# Tuning a nanobody against a sigma factor

The target, a Sigma-70 family RNA polymerase sigma factor from Eubacteriales: MTYSEKKAWLSRYQISLKREKVLEDEIEVLRSRACRVTPALTGMPGGPSDGQSLPRAVESIQQAQQDLRDQIAQCESIRREIVEVIAHQVTDPLDNEILCRRYLCGQKWEKIAVELNYAYQYVCQRHKRAIAKLLIESYIDQR

The starting nanobody: QVQLVESGGGLVQPGRSLRLSCAASGYRLRIFSTAWYRQAPGKQRELVASITPGGSTDYADSVKGRFTISRDNGKNTVYLQMNSLKPEDTAVYYCNVWDLGYWGQGTQVTVSS

Predicted structure:
């Protein structure tokens, strides 16, 4: 695996969390729309010509909730793979913490450097060496 | 940077078969999950099939038993074998590196008499 491929593989968790956030926001929009329809429909006996606006809104919310549950399960699966690789292959405590902060916590390089009290360039150099040592392809082949 | 090129679409009669190909450059598909999606006119894009690096596959209920996803690591290509095609399978089919959000341009599949 190339250095770029290893970084992309490790970046999968943060990318999956962005997709989860999009689904969460979609559910909020759908709920807001359903609230606006519900007062008009529930307060009127003898139904309007389209008495199915509320059932359609509920079905849309239920589908989005199922999509979100599926996405959460995927995010957790990706997270476990990354945690397993880091835990088994990165024995240096500083390198381990740099990778966890970057790829599991989604911290920017500047924040990592400040919180660990190291120069930005030193953190980047350690990250580069730690990535180069990873045997991600071997991990994939054993699963 | 990944480039994905789909091919193998076309016009076919119901009950016939097609094989779609997704050729990748930049990253090796064996290390990422890859998926096929489809989008029919006026409908939302839907997941059709996926394959993990380890070779585990998953399918939409509407295509189970008819469609098969596979990967050729030597050609860096993922396939969708589509058997017993129905008019409902008519759509643009897209290849996707699922974990990274990269998409191809799509290939049209039309199933009609």
């Amino acid at each position: 695996m190339t250095y770029s491929e290893k970084k992309a593989w490790l970046s999968r968790y943060q990318i999956s969390l962005k997709r989860e956030k999009v689904l969460e926001d979609e559910i909020e929009v759908l709920r807001s729309r359903a609230c606006r329809v519900t007062p008009a429909l529930t307060g009127m006996p003898g139904g309007p010509s389209d008495g199915q606006s509320l059932p359609r809104a509920v079905e849309s919310i239920q589908q989005a909730q199922q999509d979100l549950r599926d996405q959460i399960a995927q995010c957790e699966s990706i997270r476990r793979e990354i945690v397993e690789v880091i835990a088994h292959q990165v024995t240096d405590p500083l390198d381990n913490e740099i990778l966890c902060r970057r790829y599991l916590c989604g911290q920017k390089w500047e924040k990592i450097a400040v919180e660990l009290n190291y120069a930005y360039q030193y953190v980047c150099q350690r990250h580069k060496r730690a990535i180069a040592k990873l045997l991600i392809e071997s991990y994939i082949d054993q699963r | 940077q990944v480039q994905l090129v789909e091919s193998g679409g076309g016009l076919v009669q119901p009950g016939r078969s097609l094989r779609l190909s997704c050729a990748a450059s930049g990253y090796r598909l064996r290390i990422f999950s890859t998926a096929w999606y489809r989008q029919a006119p006026g409908k939302q894009r839907e997941l059709v099939a996926s394959i993990t690096p380890g070779g585990s596959t998953d399918y939409a209920d509407s295509v189970k038993g008819r469609f098969t996803i596979s990967r050729d690591n030597g050609k860096n290509t993922v396939y969708l074998q589509m058997n017993s095609l129905k008019p409902e399978d008519t759509a643009v089919y897209y290849c996707n590196v699922w974990d990274l959000g990269y998409w191809g341009q799509g290939t049209q599949v039309t199933v009609s008499s």

The site is mostly helical. The binder's CDR1 loop meets target residues including Met1, Glu5, Trp9, Glu137 and Ile140, while CDR3 reaches Ala8, Arg12, Arg19 and Gln74. Numbering is sequential along each chain, not by an antibody scheme.

All structures and outcomes here are computed, and none has been tested by experiment. Every swap is made in the binder and judged against the parent sequence, the best design so far.

## Trial 1

Problem: Is L100P predicted to be a help, a hindrance, or neither for binding?

Solution: A large hindrance. Leu100 in CDR3 rests against the target's Ala8, but with proline the binder cannot be reliably placed. Proline's short, rigid ring may both lose that contact and distort the loop.

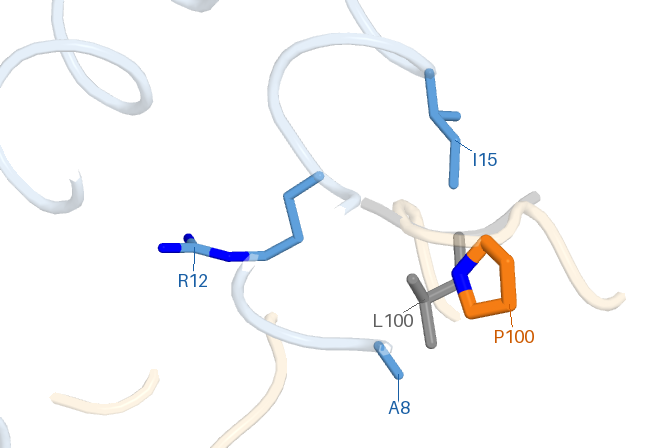
L100P (old side chain gray, new orange) is overlaid on the parent's pose near target Ala8, Arg12 and Ile15 (blue). Only one of the repeated predictions is pictured each time, with dashes for its possible hydrogen bonds; a bond that most other predictions lack is treated as absent in the text.

## Trial 2

Problem: What's the verdict on N96H with W98L?

Solution: Favourable: predicted binding improves, and both swaps enter the parent sequence. In CDR3, neither Asn96 nor His96 steadily touches the target. Leu98 keeps tryptophan's backbone hydrogen bond to the target's Arg19 but loses its contact with Gln74. These contacts don't explain the gain.

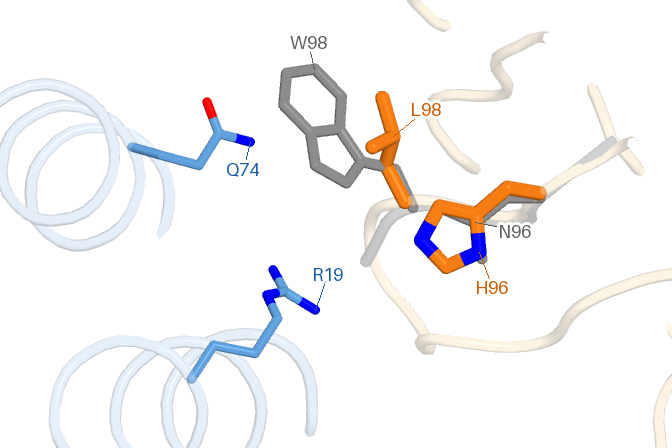
W98L and N96H are shown with target Arg19 and Gln74.

## Trial 3

Problem: Verdict on R28N, P53W and L100F?

Solution: Strongly detrimental in the prediction, with no dependable pose. The swaps remove CDR1 Arg28's salt bridges to the target's Glu5 and Glu137, enlarge a CDR2 residue that only grazes Ile140, and put a ring where Leu100 meets Ala8. Crowding is plausible, but no single swap can be blamed.

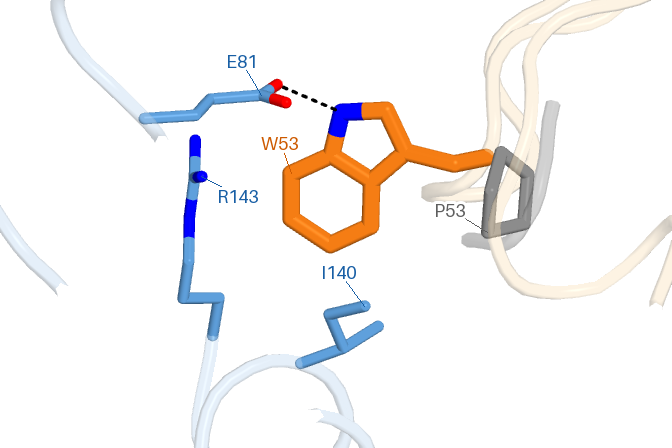
P53W is shown with target Glu81, Ile140 and Arg143.

## Trial 4

Problem: Say whether I31Y raises predicted binding.

Solution: It does, and it joins the parent sequence. Ile31 in CDR1 touches the target's Met1 and Glu5; tyrosine keeps both and adds Glu137 and Ile140. Its broad ring and polar tip seem to suit this mixed oily and acidic surface, apparently outweighing the loss of binder Arg28's salt bridge and Arg30's contact with Glu137.

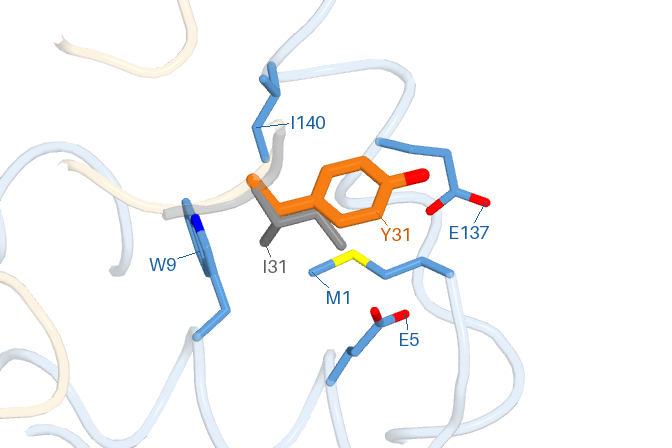
I31Y is shown with target Met1, Glu5, Trp9, Glu137 and Ile140.

## Trial 5

Problem: Would G26P, R28N and D99V together be a gain or a loss?

Solution: A predicted gain, and all three carry forward. In CDR1, Pro26 gives up glycine's faint touch on the target's Glu5, while Asn28 keeps the backbone hydrogen bond to Glu5 without the salt bridge. In CDR3, Val99 loses aspartate's salt bridge to Arg12 but nestles against Arg12, Ile15 and Ile78.

Elsewhere, binder Phe32 trades Arg12 for Glu5, and Leu98 loses its bond to Arg19. Covering two isoleucines may be worth more than exposed charge pairs, though the swaps share the credit.

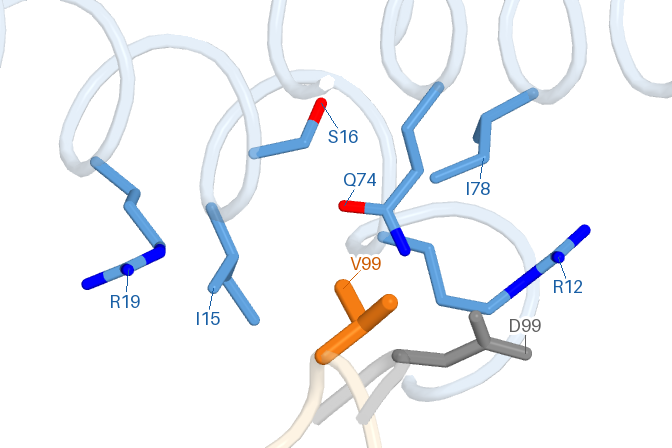
D99V is shown with target Arg12, Ile15, Ser16, Arg19, Gln74 and Ile78.

## Trial 6

Problem: Do N28K, Y31I and V99D help, hinder, or neither?

Solution: They hinder predicted binding greatly. Binder Lys28 and Arg30 gain salt bridges to the target's Glu137, Asp99 pairs with Arg12, Phe32 shifts from Glu5 back to Arg12, and Leu98 regains Arg19. But position 31 loses Glu5 and Glu137, and position 99 loses both isoleucines. Extra salt bridges apparently cannot replace that close fit.

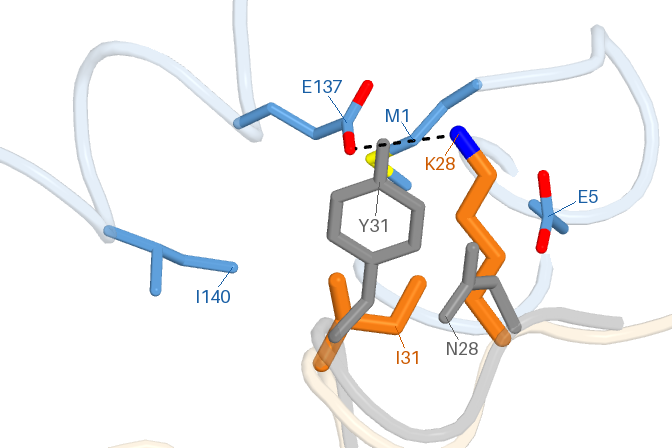
Y31I and N28K are shown with target Met1, Glu5, Glu137 and Ile140.

## Trial 7

Problem: What's the verdict on Y27F, N28V and V99A?

Solution: Unfavourable, with much weaker predicted binding and no trustworthy placement. In the parent sequence, Tyr27 and Asn28 both engage the target's Glu5. Their replacements are less polar, and alanine may be too short to span Ile15 and Ile78 as valine does. Any of these could contribute.

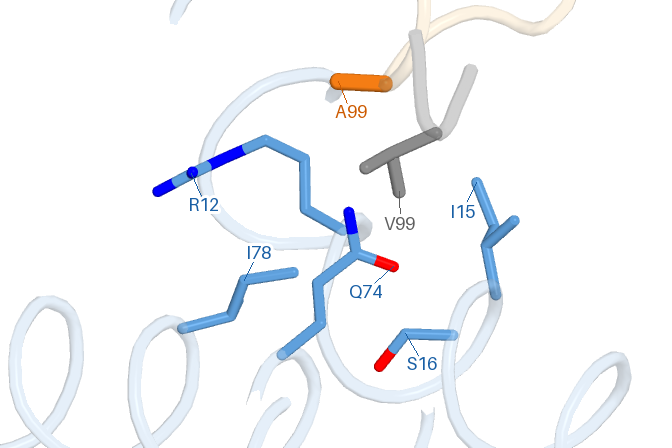
V99A is overlaid on the parent's pose near target Arg12, Ile15, Ser16, Gln74 and Ile78.

## Trial 8

Problem: Verdict on R30Y, Y31N and V99Q?

Solution: Highly detrimental, as modelled, and the pose becomes uncertain. Tyrosine cannot make Arg30's salt bridge to the target's Asp141, asparagine lacks Tyr31's reach, and glutamine brings a polar amide to Val99's oily patch. The three effects cannot be separated.

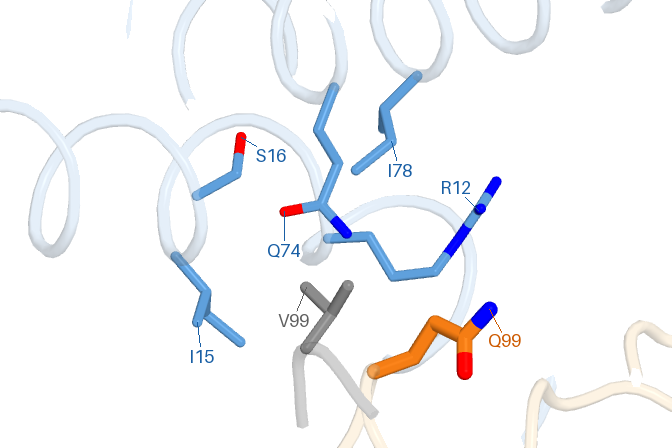
V99Q is overlaid on the parent's pose near target Arg12, Ile15, Ser16, Gln74 and Ile78.

## Trial 9

Problem: Say whether F32G, V99F and L100D raise predicted binding.

Solution: They don't; they lower it sharply, leaving no clear docking position. Glycine removes the CDR1 ring lying against the target's Glu5, Ala8 and Trp9. Phenylalanine may overfill Val99's space, and aspartate puts charge where Leu100 meets the nonpolar Ala8.

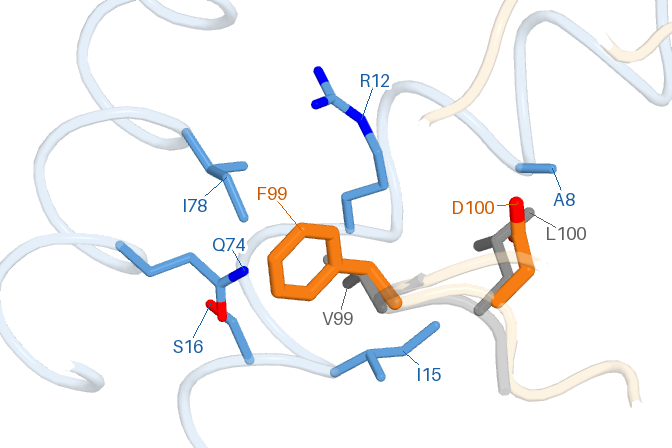
V99F and L100D are overlaid on the parent's pose near target Ala8, Arg12, Ile15 and Ile78.

## Trial 10

Problem: Would Y31F with F32Y be a gain or a loss?

Solution: A large predicted loss, without a reliable pose. The pair merely moves a hydroxyl from the ring beside the target's Glu137 and Ile140 to the ring beside Ala8 and Trp9. Its removal, its addition or both could be responsible.

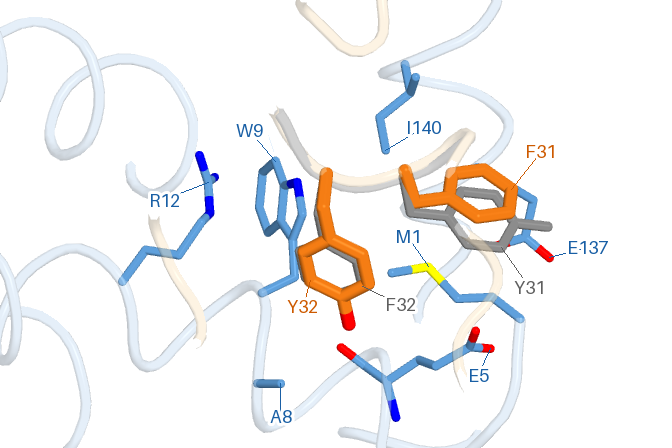
Y31F and F32Y are overlaid on the parent's pose near target Ala8, Trp9, Glu137 and Ile140.

## Trial 11

Problem: Are N28Y, Y31F and V99E a help, a hindrance, or neither?

Solution: A major predicted hindrance, with the binder's position left in doubt. Position 28, whose backbone bonds to the target's Glu5, grows bulky, and Tyr31 loses its hydroxyl. Glutamate could in principle pair with Arg12, but probably suits Val99's neighbours Ile15 and Ile78 poorly.

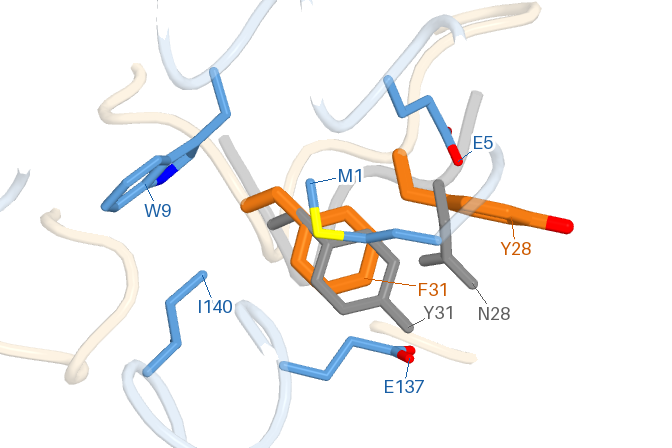
Y31F and N28Y are shown with target Met1, Glu5, Trp9, Glu137 and Ile140.

## Trial 12

Problem: What's the verdict on Y31I alone?

Solution: Unfavourable: predicted binding is far weaker, and no convincing pose remains. Isoleucine presumably cannot cover the target's Met1, Glu5, Glu137 and Ile140 at once, as tyrosine does. Earlier parents docked with Ile31, so the surrounding swaps seem to have increased the reliance on tyrosine.

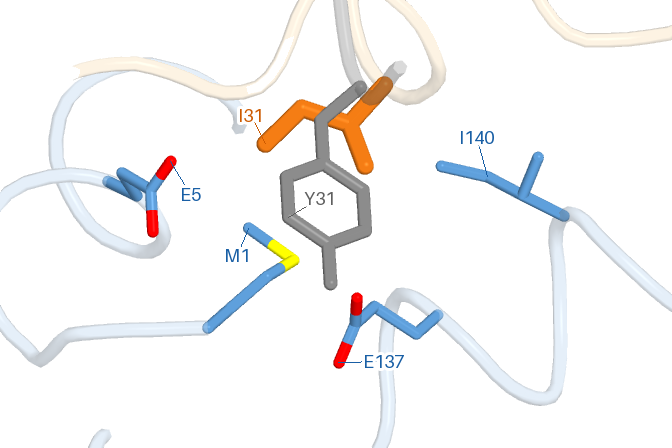
Y31I is shown with target Met1, Glu5, Glu137 and Ile140.

## Trial 13

Problem: Verdict on Y27M, Y31W and F32Y?

Solution: Severely detrimental by prediction, with no settled placement. All three CDR1 rings touch the target's Glu5 in the parent sequence. One becomes a flexible chain and two grow, which may spoil their joint fit, but tryptophan cannot be judged separately.

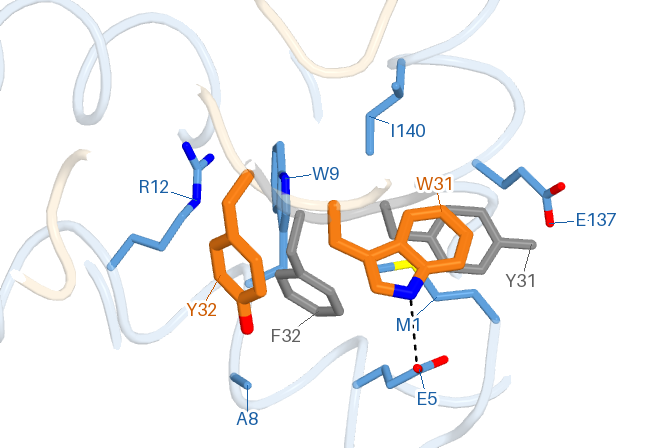
Y31W and F32Y are shown with target Met1, Glu5, Ala8, Trp9, Glu137 and Ile140.

## Trial 14

Problem: Say whether N28F, F32I and V99I raise predicted binding.

Solution: They don't; it falls steeply, and the pose is unresolved. Position 28 gains a ring near the target's Glu5, position 32 loses its flat face against Trp9, and position 99 grows by one carbon beside Ile15 and Ile78. All three replacements are hydrophobic, which suggests that shape matters too.

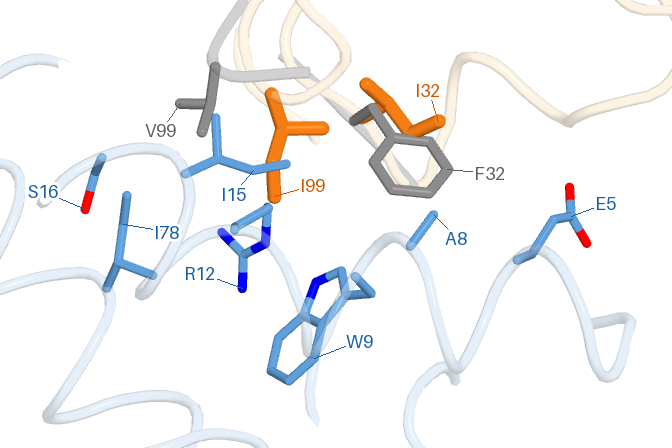
V99I and F32I are overlaid on the parent's pose near target Ala8, Trp9, Ile15 and Ile78.

## Trial 15

Problem: Would F32Y alone be a gain or a loss?

Solution: A heavy predicted loss, with no credible pose. Phe32 fits against the target's Glu5, Ala8 and Trp9, where an added hydroxyl may lack room or a hydrogen-bond partner. This swap alone could account for trials 10 and 13.

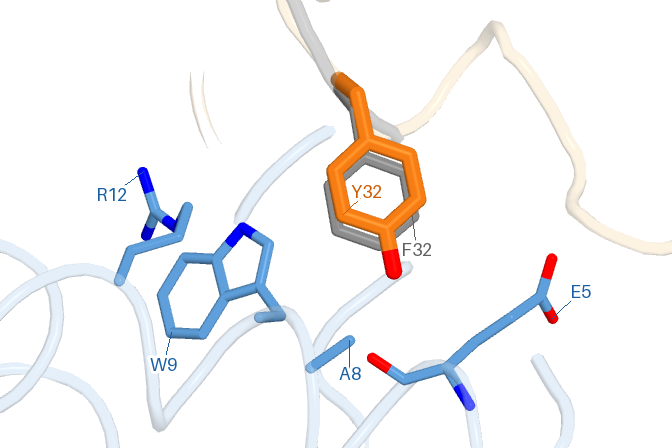
F32Y is overlaid on the parent's pose near target Glu5, Ala8, Trp9 and Arg12.

## Trial 16

Problem: Is N28K with F32Y a help, a hindrance, or neither?

Solution: A large predicted hindrance, again without a dependable placement. Lysine in place of Asn28 offers positive charge near the target's Glu5 and Glu137, but it does not rescue a binder with tyrosine replacing Phe32 beside Trp9.

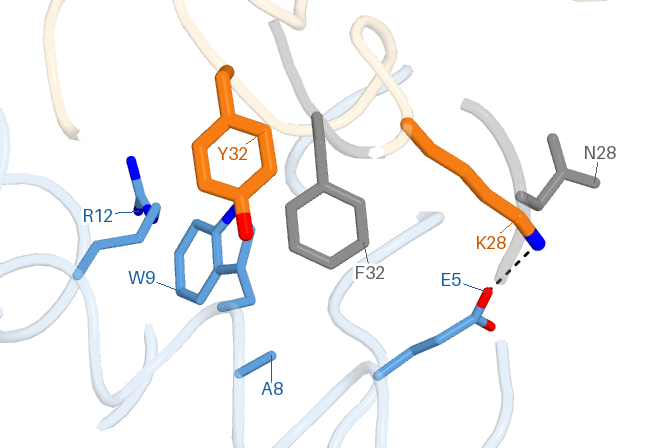
F32Y and N28K are shown with target Glu5, Ala8, Trp9 and Arg12.

## What the target wants

The best design comes from trial 5: QVQLVESGGGLVQPGRSLRLSCAASPYNLRYFSTAWYRQAPGKQRELVASITPGGSTDYADSVKGRFTISRDNGKNTVYLQMNSLKPEDTAVYYCHVLVLGYWGQGTQVTVSS

It carries G26P, R28N, I31Y, N96H, W98L and D99V. Its predicted binding is far better than the start's, though the modelled interface is only moderately certain.

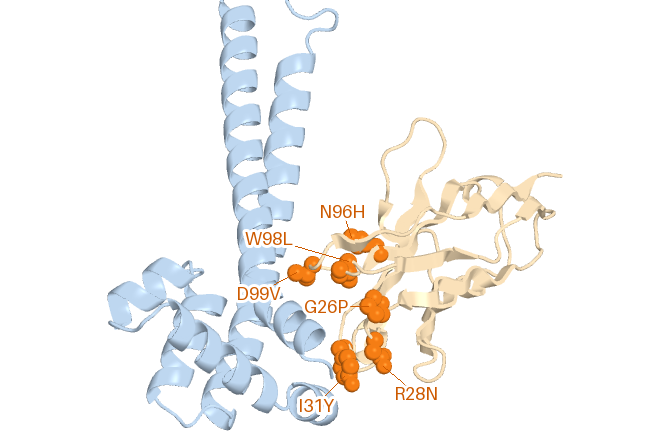
The final complex shows the target in pale blue, the binder in pale orange, and side chains that differ from the start as orange spheres.

The predictions favor two differently suited aromatic rings in CDR1: Tyr31 spanning the target's Met1, Glu5, Glu137 and Ile140, and Phe32, without a hydroxyl, against Glu5, Ala8 and Trp9. In CDR3 they favor aliphatic side chains, with Leu100 on Ala8 and a compact Val99 against Arg12, Ile15 and Ile78. Single swaps support the choices at 31, 32 and 100, while the case for valine rests on combinations.

Around this core, binder Tyr27 and the backbone of Asn28 engage Glu5, and Arg30 pairs with Asp141, though none is tested alone. The predictions argue against isoleucine at 31, tyrosine at 32, proline at 100 and, more tentatively, polar or differently sized residues at 99. They also discourage giving up a close fit for more salt bridges.